Researcher: The target is a MazG nucleotide pyrophosphohydrolase domain protein from Clostridiaceae: MSIEDYVNLKIKEMVNDAHRNAIDHGFWEEEQNIITKMCVKEFENEEIKAVKRAFMCQRLMLIVSEVSEAVNALRKDDKENYAEELADIILRTSDTSLGDTVDIEKEIKKKMKKNRSRPYKHGKVF

The starting binder is a nanobody: EVQLVESGGGLVQPGRSLTLSCAASGFKVEYFLVGWYRQAPGKQRELVAAIWNNVTSSADSVKGRFTISRDNAKNSIYLQMNSLRPEDTALYYCAARDLASFDRYWGQGTQVTVSS

In silico complex, binder last:
């Protein structure tokens, strides 16, 4: 993919494409099967919520694993793999956000607006 | 406003088939866990079949006889009921559940009566 093709992707388009790819390759299948069966078996809402929360924690830890791989790339001075791992972090976060019905584009815009008005370094070193 | 409107219920002889329909508005059916519940007289309401994305599940009592499906373009879900038995007699509800909030939304129900 050319740099131009990547730059032309909109945040919303990238998020939708990442999530569709994850679904098509079965990365949501286990969660969907379990939650659906729990609903059919009439588990209580709090039980279903607990299982859903556990799956979301698992997905968050998969994002952390990509961060760990990025650190490993830096330790090896592997610039190509480092760049790839940064892309993986973004794509995995995009998939997770849409799968949890988060409008990440809206949240990014909101956060960017808030950040424009903050003090220099928040009064901190970094 | 979330609304669910069921149709297609009625009186049917044992062994026959019936299709229930549910038209949804106020949300997109492809993003919710949607399904059918039923309540027979004197019994608790039970989930009959559900669909989320492309994954379906059904209660053991109807497995192999009832099939849930979804039409995203019409924003509707369906329950195909085959080989109907008197014990399938119940008020059938369309339901939707937001898996972020777990809020549930119900239709008013459509009666299915299986009798000679």
């Amino acid at each position: 993919m050319s740099i131009e093709d990547y730059v032309n992707l909109k945040i919303k388009e990238m998020v939708n494409d990442a999530h569709r790819n994850a679904i098509d390759h079965g990365f949501w299948e286990e969660e969907q099967n379990i939650i659906t069966k729990m609903c059919v078996k009439e588990f209580e809402n709090e039980e279903i919520k607990a299982v859903k929360r556990a799956f979301m924690c698992q997905r968050l830890m998969l994002i952390v694993s990509e961060v760990s791989e990025a650190v490993n790339a830096l330790r090896k001075d592997d610039k190509e793999n480092y760049a790839e791992e940064l892309a993986d972090i973004i794509l995995r976060t995009s998939d997770t956000s849409l799968g949890d019905t988060v409008d990440i584009e809206k949240e990014i815009k909101k956060k960017m607006k808030k950040n424009r008005s903050r003090p220099y370094k928040h009064g901190k070193v970094f | 406003e979330v609304q669910l409107v069921e149709s297609g219920g009625g009186l049917v002889q044992p062994g026959r088939s019936l299709t229930l329909s549910c038209a949804a508005s106020g949300f997109k059916v492809e993003y919710f866990l949607v399904g059918w519940y039923r309540q027979a007289p004197g019994k608790q309401r039970e989930l009959v079949a559900a669909i989320w994305n492309n994954v379906t599940s059904s209660a053991d009592s109807v497995k192999g006889r009832f099939t849930i499906s979804r039409d995203n373009a019409k924003n509707s879900i369906y329950l195909q009921m085959n080989s109907l038995r008197p014990e399938d007699t119940a008020l059938y509800y369309c339901a939707a559940r937001d898996l972020a909030s777990f809020d549930r939304y119900w239709g008013q129900g459509t009666q299915v009566t299986v009798s000679s």

Where is the site?

Modeller: It is mostly helical, taking in target residues from Asn16 to Met56 and from Leu98 to Thr101. Numbering is sequential along each chain, not by an antibody scheme. Every structure here, and every gain, loss or tie, is a computational estimate rather than a measurement.

Researcher: Is the joint effect of E30I, V55S and R97I on affinity positive, negative or null?

Modeller: Positive, and predicted to be large, so this mutant becomes the parent. The start has no reliable pose, whereas Ser55 in CDR2 now lies against target Gln32 and Asn33, with hydrogen bonds to Asn33, including its backbone. Ile30 in CDR1 and Ile97 in CDR3 make no lasting contact, but the credit cannot be divided among swaps made together.

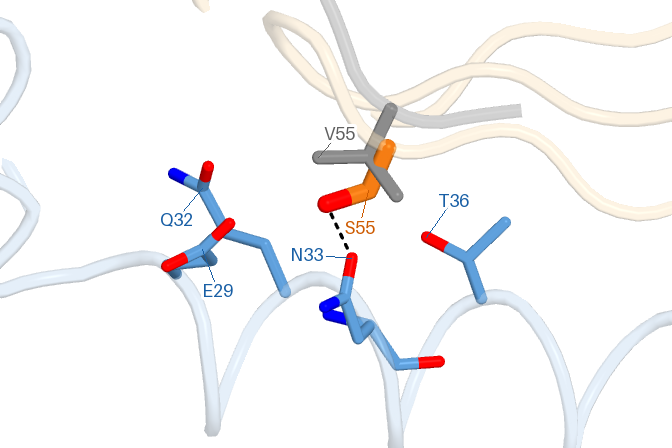
V55S beside target Gln32 and Asn33, with the old side chain gray, the new one orange and target residues blue. Dashes in these pictures mark polar contacts in a single prediction; some don't hold up in repeat predictions, and the text doesn't count them.

Researcher: Does A100Q leave the target bound more firmly than the parent does?

Modeller: No, about as firmly in the model. Ala100 in CDR3 only grazes target Lys49. Glutamine hydrogen-bonds to the backbone of target Asp100, but binder Asp60 loses its salt bridge to target Lys41, and the changes may cancel. Alanine stays.

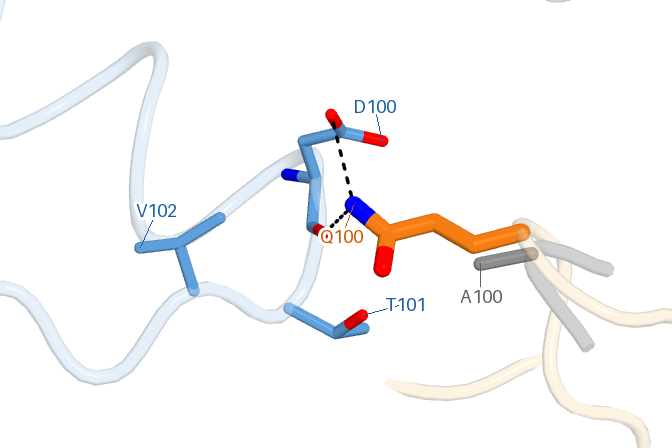
A100Q with target Asp100, Thr101 and Val102.

Researcher: Is the N53H mutant predicted to be the better binder?

Modeller: No, predicted worse. Asn53 in CDR2 hydrogen-bonds to target Gln32, while histidine rests against Ile23 and Gln32 without that bond. The ring may be too bulky here.

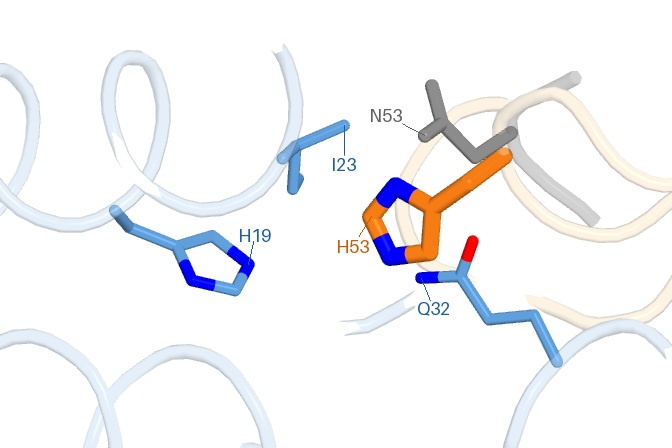
N53H with target His19, Ile23 and Gln32.

Researcher: Is R104L favourable or unfavourable for binding?

Modeller: Unfavourable, by prediction. Arg104 in CDR3 brushes target Asn45, and leucine finds no steady partner. Binder Leu99 also leaves target Ile35, though binder Tyr31 gains a hydrogen bond to target Asn16. A long polar side chain probably suits this spot better.

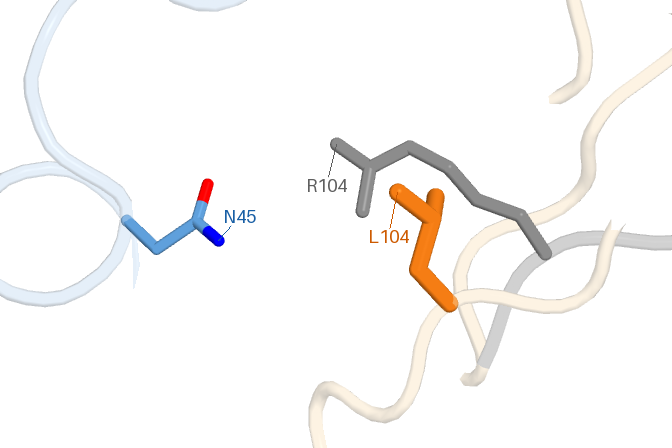
R104L with target Asn45.

Researcher: Does L99F impair binding?

Modeller: No, it improves predicted binding and joins the parent. Leu99 in CDR3 contacts target Ile35; phenylalanine keeps that, reaches target Lys52 and Asp100, and hydrogen-bonds through its backbone to Thr101. Binder Leu33 now meets target Ile35, binder Asp98 bonds to target Thr101, and binder Phe102 trades target Asn45 for Lys52. The broader ring seems to fill the space better and settle its neighbours.

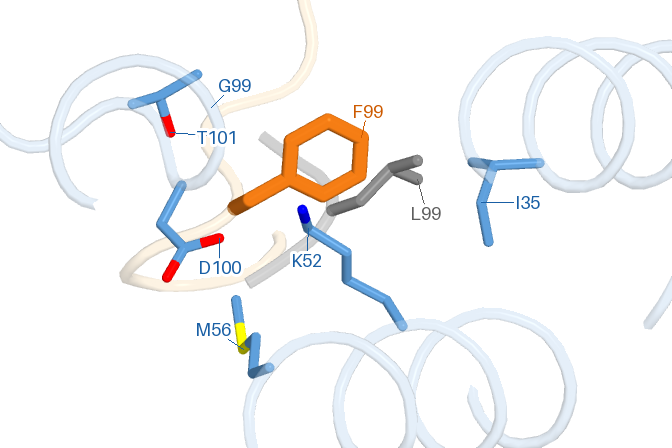
L99F, with the old binder laid onto the new pose, among target Ile35, Lys52, Asp100 and Thr101.

Researcher: Is the effect of S55E positive, negative or null?

Modeller: Strongly negative in the prediction. Ser55 fits against target Gln32 and hydrogen-bonds to Asn33, but with glutamate no dependable pose emerges. A longer, charged side chain probably cannot reproduce the small hydroxyl's close fit.

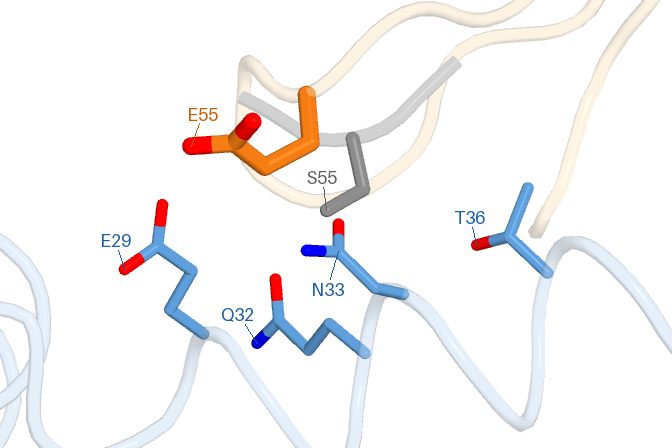
S55E with target Glu29, Gln32, Asn33 and Thr36.

Researcher: I'm curious whether K28Q, N53L and F99Y together hold the target more firmly.

Modeller: No, far less firmly as modelled. In the parent, Lys28 in CDR1 skims target Asn16, Asn53 now leans on target Ile23, and Phe99 sits among target Ile35, Lys52 and Asp100. The mutant cannot be placed with confidence. Leucine at 53 or the added hydroxyl at 99 might fit poorly, but no single swap can be blamed.

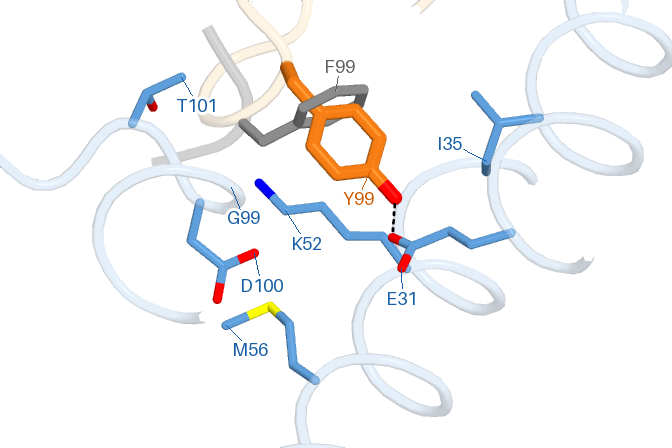
F99Y with target Ile35, Lys52, Asp100 and Thr101.

Researcher: Is W52Q predicted to be the better binder?

Modeller: No, predicted far worse. Trp52 in CDR2 lies across target Gln32 and Ile35, and with glutamine the pose becomes uncertain. A flexible amide presumably cannot replace the indole's broad, mostly nonpolar face.

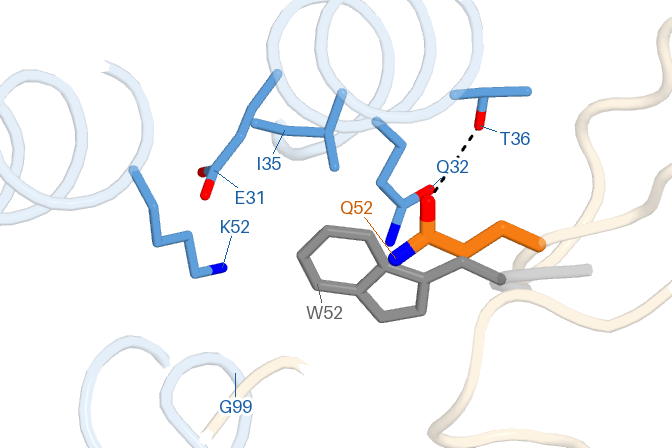
W52Q with target Glu31, Gln32, Ile35 and Thr36.

Researcher: And W52H, favourable or unfavourable?

Modeller: Very unfavourable, the prediction says. Tryptophan's packing on target Gln32 and Ile35 again gives way to an unresolved pose. Histidine is aromatic but smaller and more polar, so a ring alone seems insufficient.

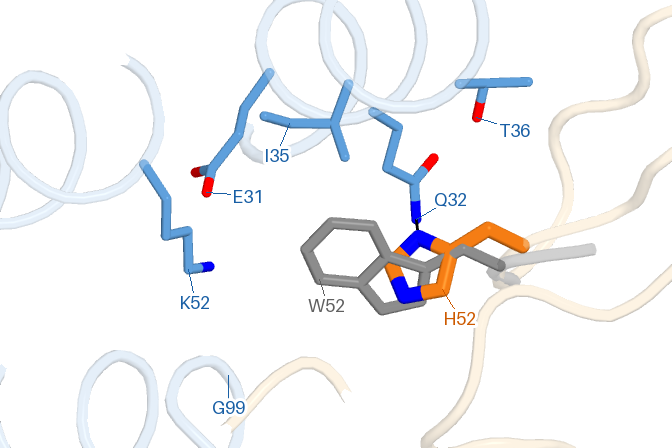
W52H with target Glu31, Gln32, Ile35 and Thr36.

Researcher: Does F102Y impair binding?

Modeller: Yes, predicted binding is badly impaired. Phe102 in CDR3 rests on target Lys49 and Lys52, whereas tyrosine contacts Asn45, Ile48 and Lys49. Binder Tyr31, Phe32 and Asp60 lose target Leu98, Thr101 and Lys41, respectively. Lysine's hydrocarbon stem suits a plain ring, and accommodating a hydroxyl may shift the whole binder.

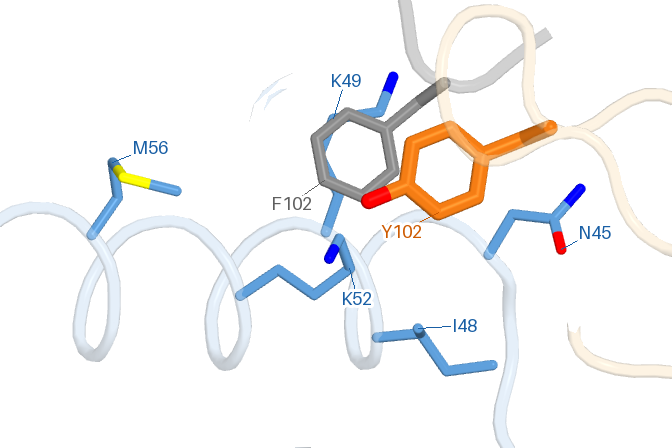
F102Y with target Asn45, Ile48, Lys49 and Lys52.

Researcher: Is Y31S positive, negative or null for affinity?

Modeller: Negative, as computed. Tyr31 in CDR1 covers target His19 and Leu98, while serine, probably too short, holds neither. Binder Phe32 and Asp98 lose target Thr101, and Phe99 loses target Asp100. New contacts with target Cys39 and Asn45 apparently do not compensate.

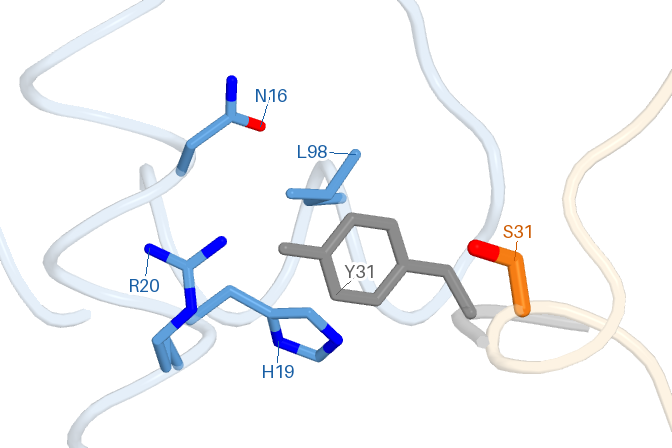
Y31S with target Asn16, His19, Arg20 and Leu98.

Researcher: Does I97S give a firmer hold than the parent has?

Modeller: No, the predicted hold is about equal. Ile97 only grazes target Cys39 and Thr101, and serine still grazes Thr101, so this side chain seems to contribute little. Binder Ala100 gains a backbone-to-backbone hydrogen bond with target Asp100, without clear benefit. Isoleucine stays.

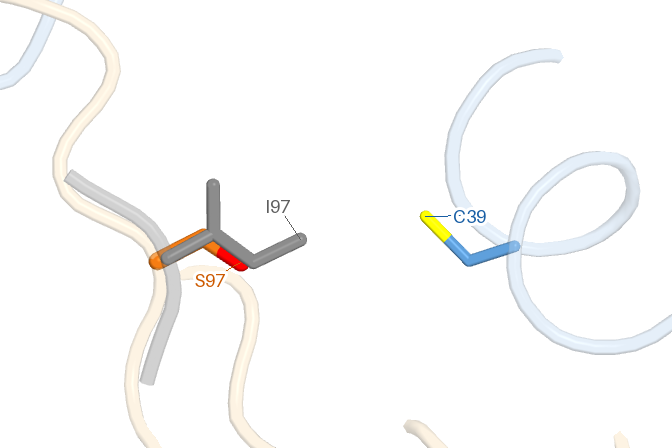
I97S with target Cys39.

Researcher: Is W52I expected to bind better?

Modeller: No, it is expected to be far worse. Isoleucine keeps target Gln32 but contacts Thr36 in place of Ile35. Binder Leu33 also loses Ile35, and binder Phe32 and Asp98 lose target Thr101, although Ser57 picks up target Lys37. Hydrophobicity without tryptophan's wide, flat shape appears inadequate.

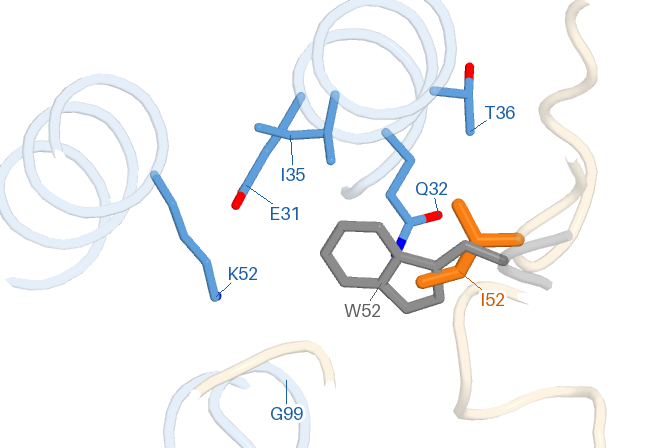
W52I with target Gln32, Ile35 and Thr36.

Researcher: Would you call N53G favourable or unfavourable?

Modeller: Favourable in the prediction, and this mutant is the new parent. Asn53 rests on target Ile23, while glycine scarcely reaches target Gln32. Next door, however, binder Trp52 adds contacts with target Trp28 and Glu31. Removing the side chain may give the loop room or flexibility to seat the tryptophan more fully.

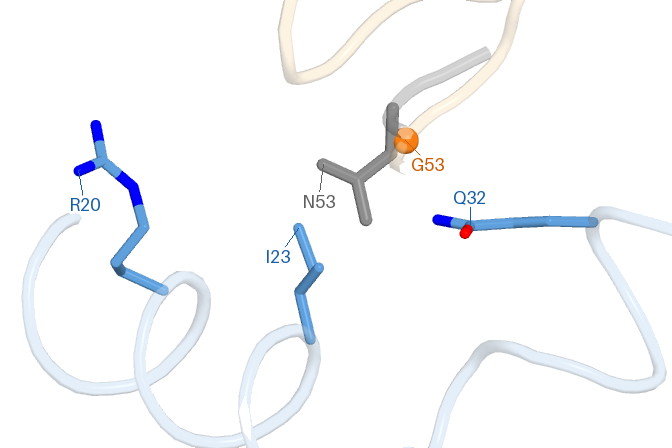
N53G with target Arg20, Ile23 and Gln32.

Researcher: Does G53A impair binding?

Modeller: No, modelled binding is left intact. Where glycine hardly touches the target, the methyl group meets target Ile23, while binder Trp52 loses target Trp28. It looks like an even trade, and the parent keeps glycine.

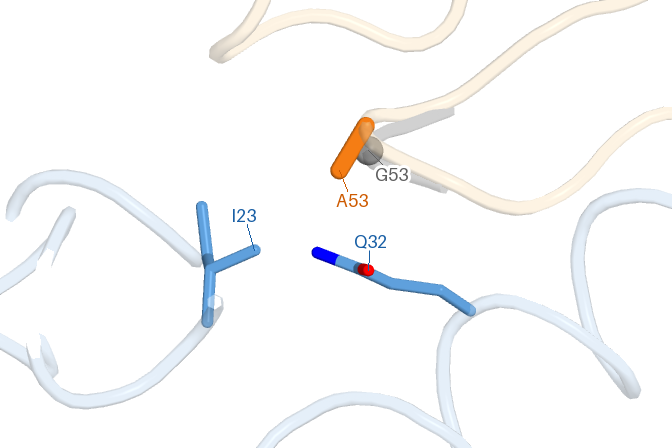
G53A with target Ile23 and Gln32.

Researcher: What is the effect of A50R: positive, negative or null?

Modeller: Predicted to be sharply negative. Ala50 in CDR2 lightly touches target Thr36 and Val40, and the arginine mutant has no trustworthy pose. There is probably no room for a long, charged side chain against that helix.

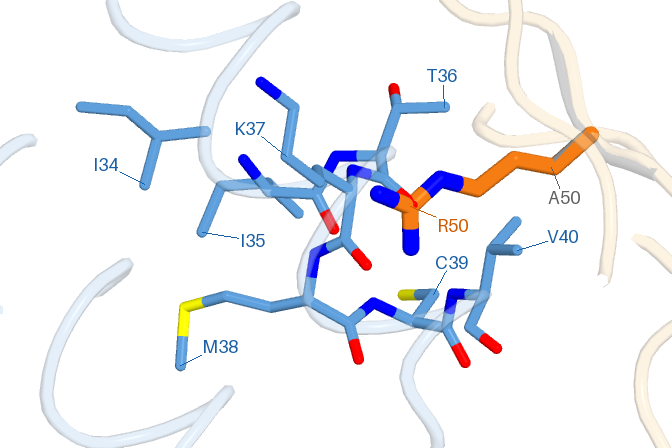
A50R, with the mutant laid onto the earlier design's pose, near target Thr36, Cys39 and Val40.

Researcher: Does Y31N leave the target more firmly bound?

Modeller: No, just about as firmly, by prediction. Tyr31 in this parent spans target Asn16, His19, Ile23 and Leu98, and asparagine keeps only Leu98. Serine lost that contact, so it may be the one that matters, though that swap had a different parent. Tyrosine stays.

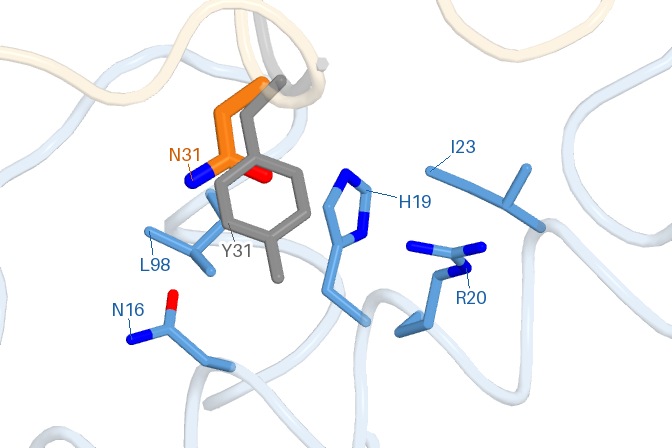
Y31N with target Asn16, His19, Ile23 and Leu98.

Researcher: Is G53R predicted to be the better binder?

Modeller: No, predicted much worse. Glycine barely reaches target Gln32; arginine presses against it and hydrogen-bonds to the backbone of target Gly99. Binder Asn54 and Ser55 gain bonds to Gln32, and Leu33 meets target Cys39. Yet binder Tyr31 loses target His19 and Leu98, and Phe32 loses target Thr101. The bulk seems to win local contacts by displacing CDR1.

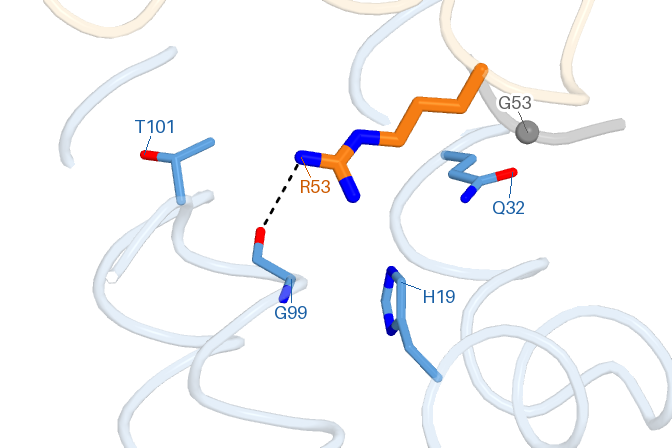
G53R with target His19, Gln32, Gly99 and Thr101.

Researcher: Which design is best overall?

Modeller: The one carrying E30I, N53G, V55S, R97I and L99F, predicted to bind far better than the start and with a confidently modelled interface: EVQLVESGGGLVQPGRSLTLSCAASGFKVIYFLVGWYRQAPGKQRELVAAIWGNSTSSADSVKGRFTISRDNAKNSIYLQMNSLRPEDTALYYCAAIDFASFDRYWGQGTQVTVSS

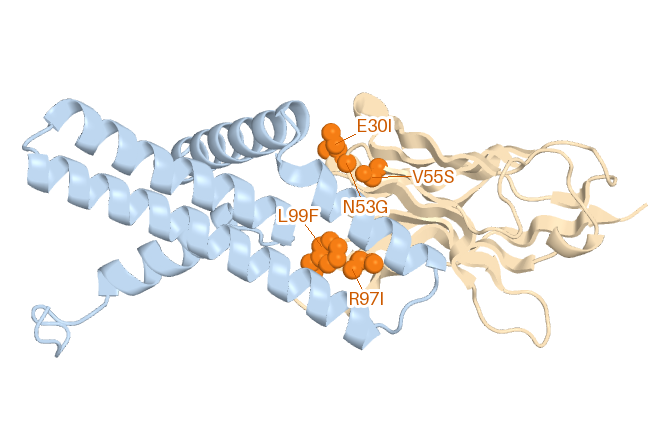
The whole final complex, with the target pale blue, the binder pale orange and side chains that differ from the start as orange spheres.

Researcher: What does this target want from a binder?

Modeller: The predictions favour an aromatic core: Trp52 against target Trp28, Glu31, Gln32 and Ile35; Phe99 against target Ile35, Lys52 and Asp100; and Phe102 on target Lys49 and Lys52.

Around it, they favour a small hydrogen-bonding serine at binder position 55 for target Asn33, glycine or alanine at 53, tyrosine or asparagine at 31 to reach target Leu98, and arginine over leucine at 104, by target Asn45. The final model also has CDR3 hydrogen bonds to target Thr101, and framework contacts from Leu47 to target Cys39 and Val40 and from Asp60 to target Lys41, though no swap tests those framework residues. Binder positions 97 and 100 look more tolerant.

The predictions argue against smaller substitutes for Trp52, a hydroxyl on Phe102, glutamate at 55, arginine at 50 and bulk at 53, even when it makes new contacts of its own.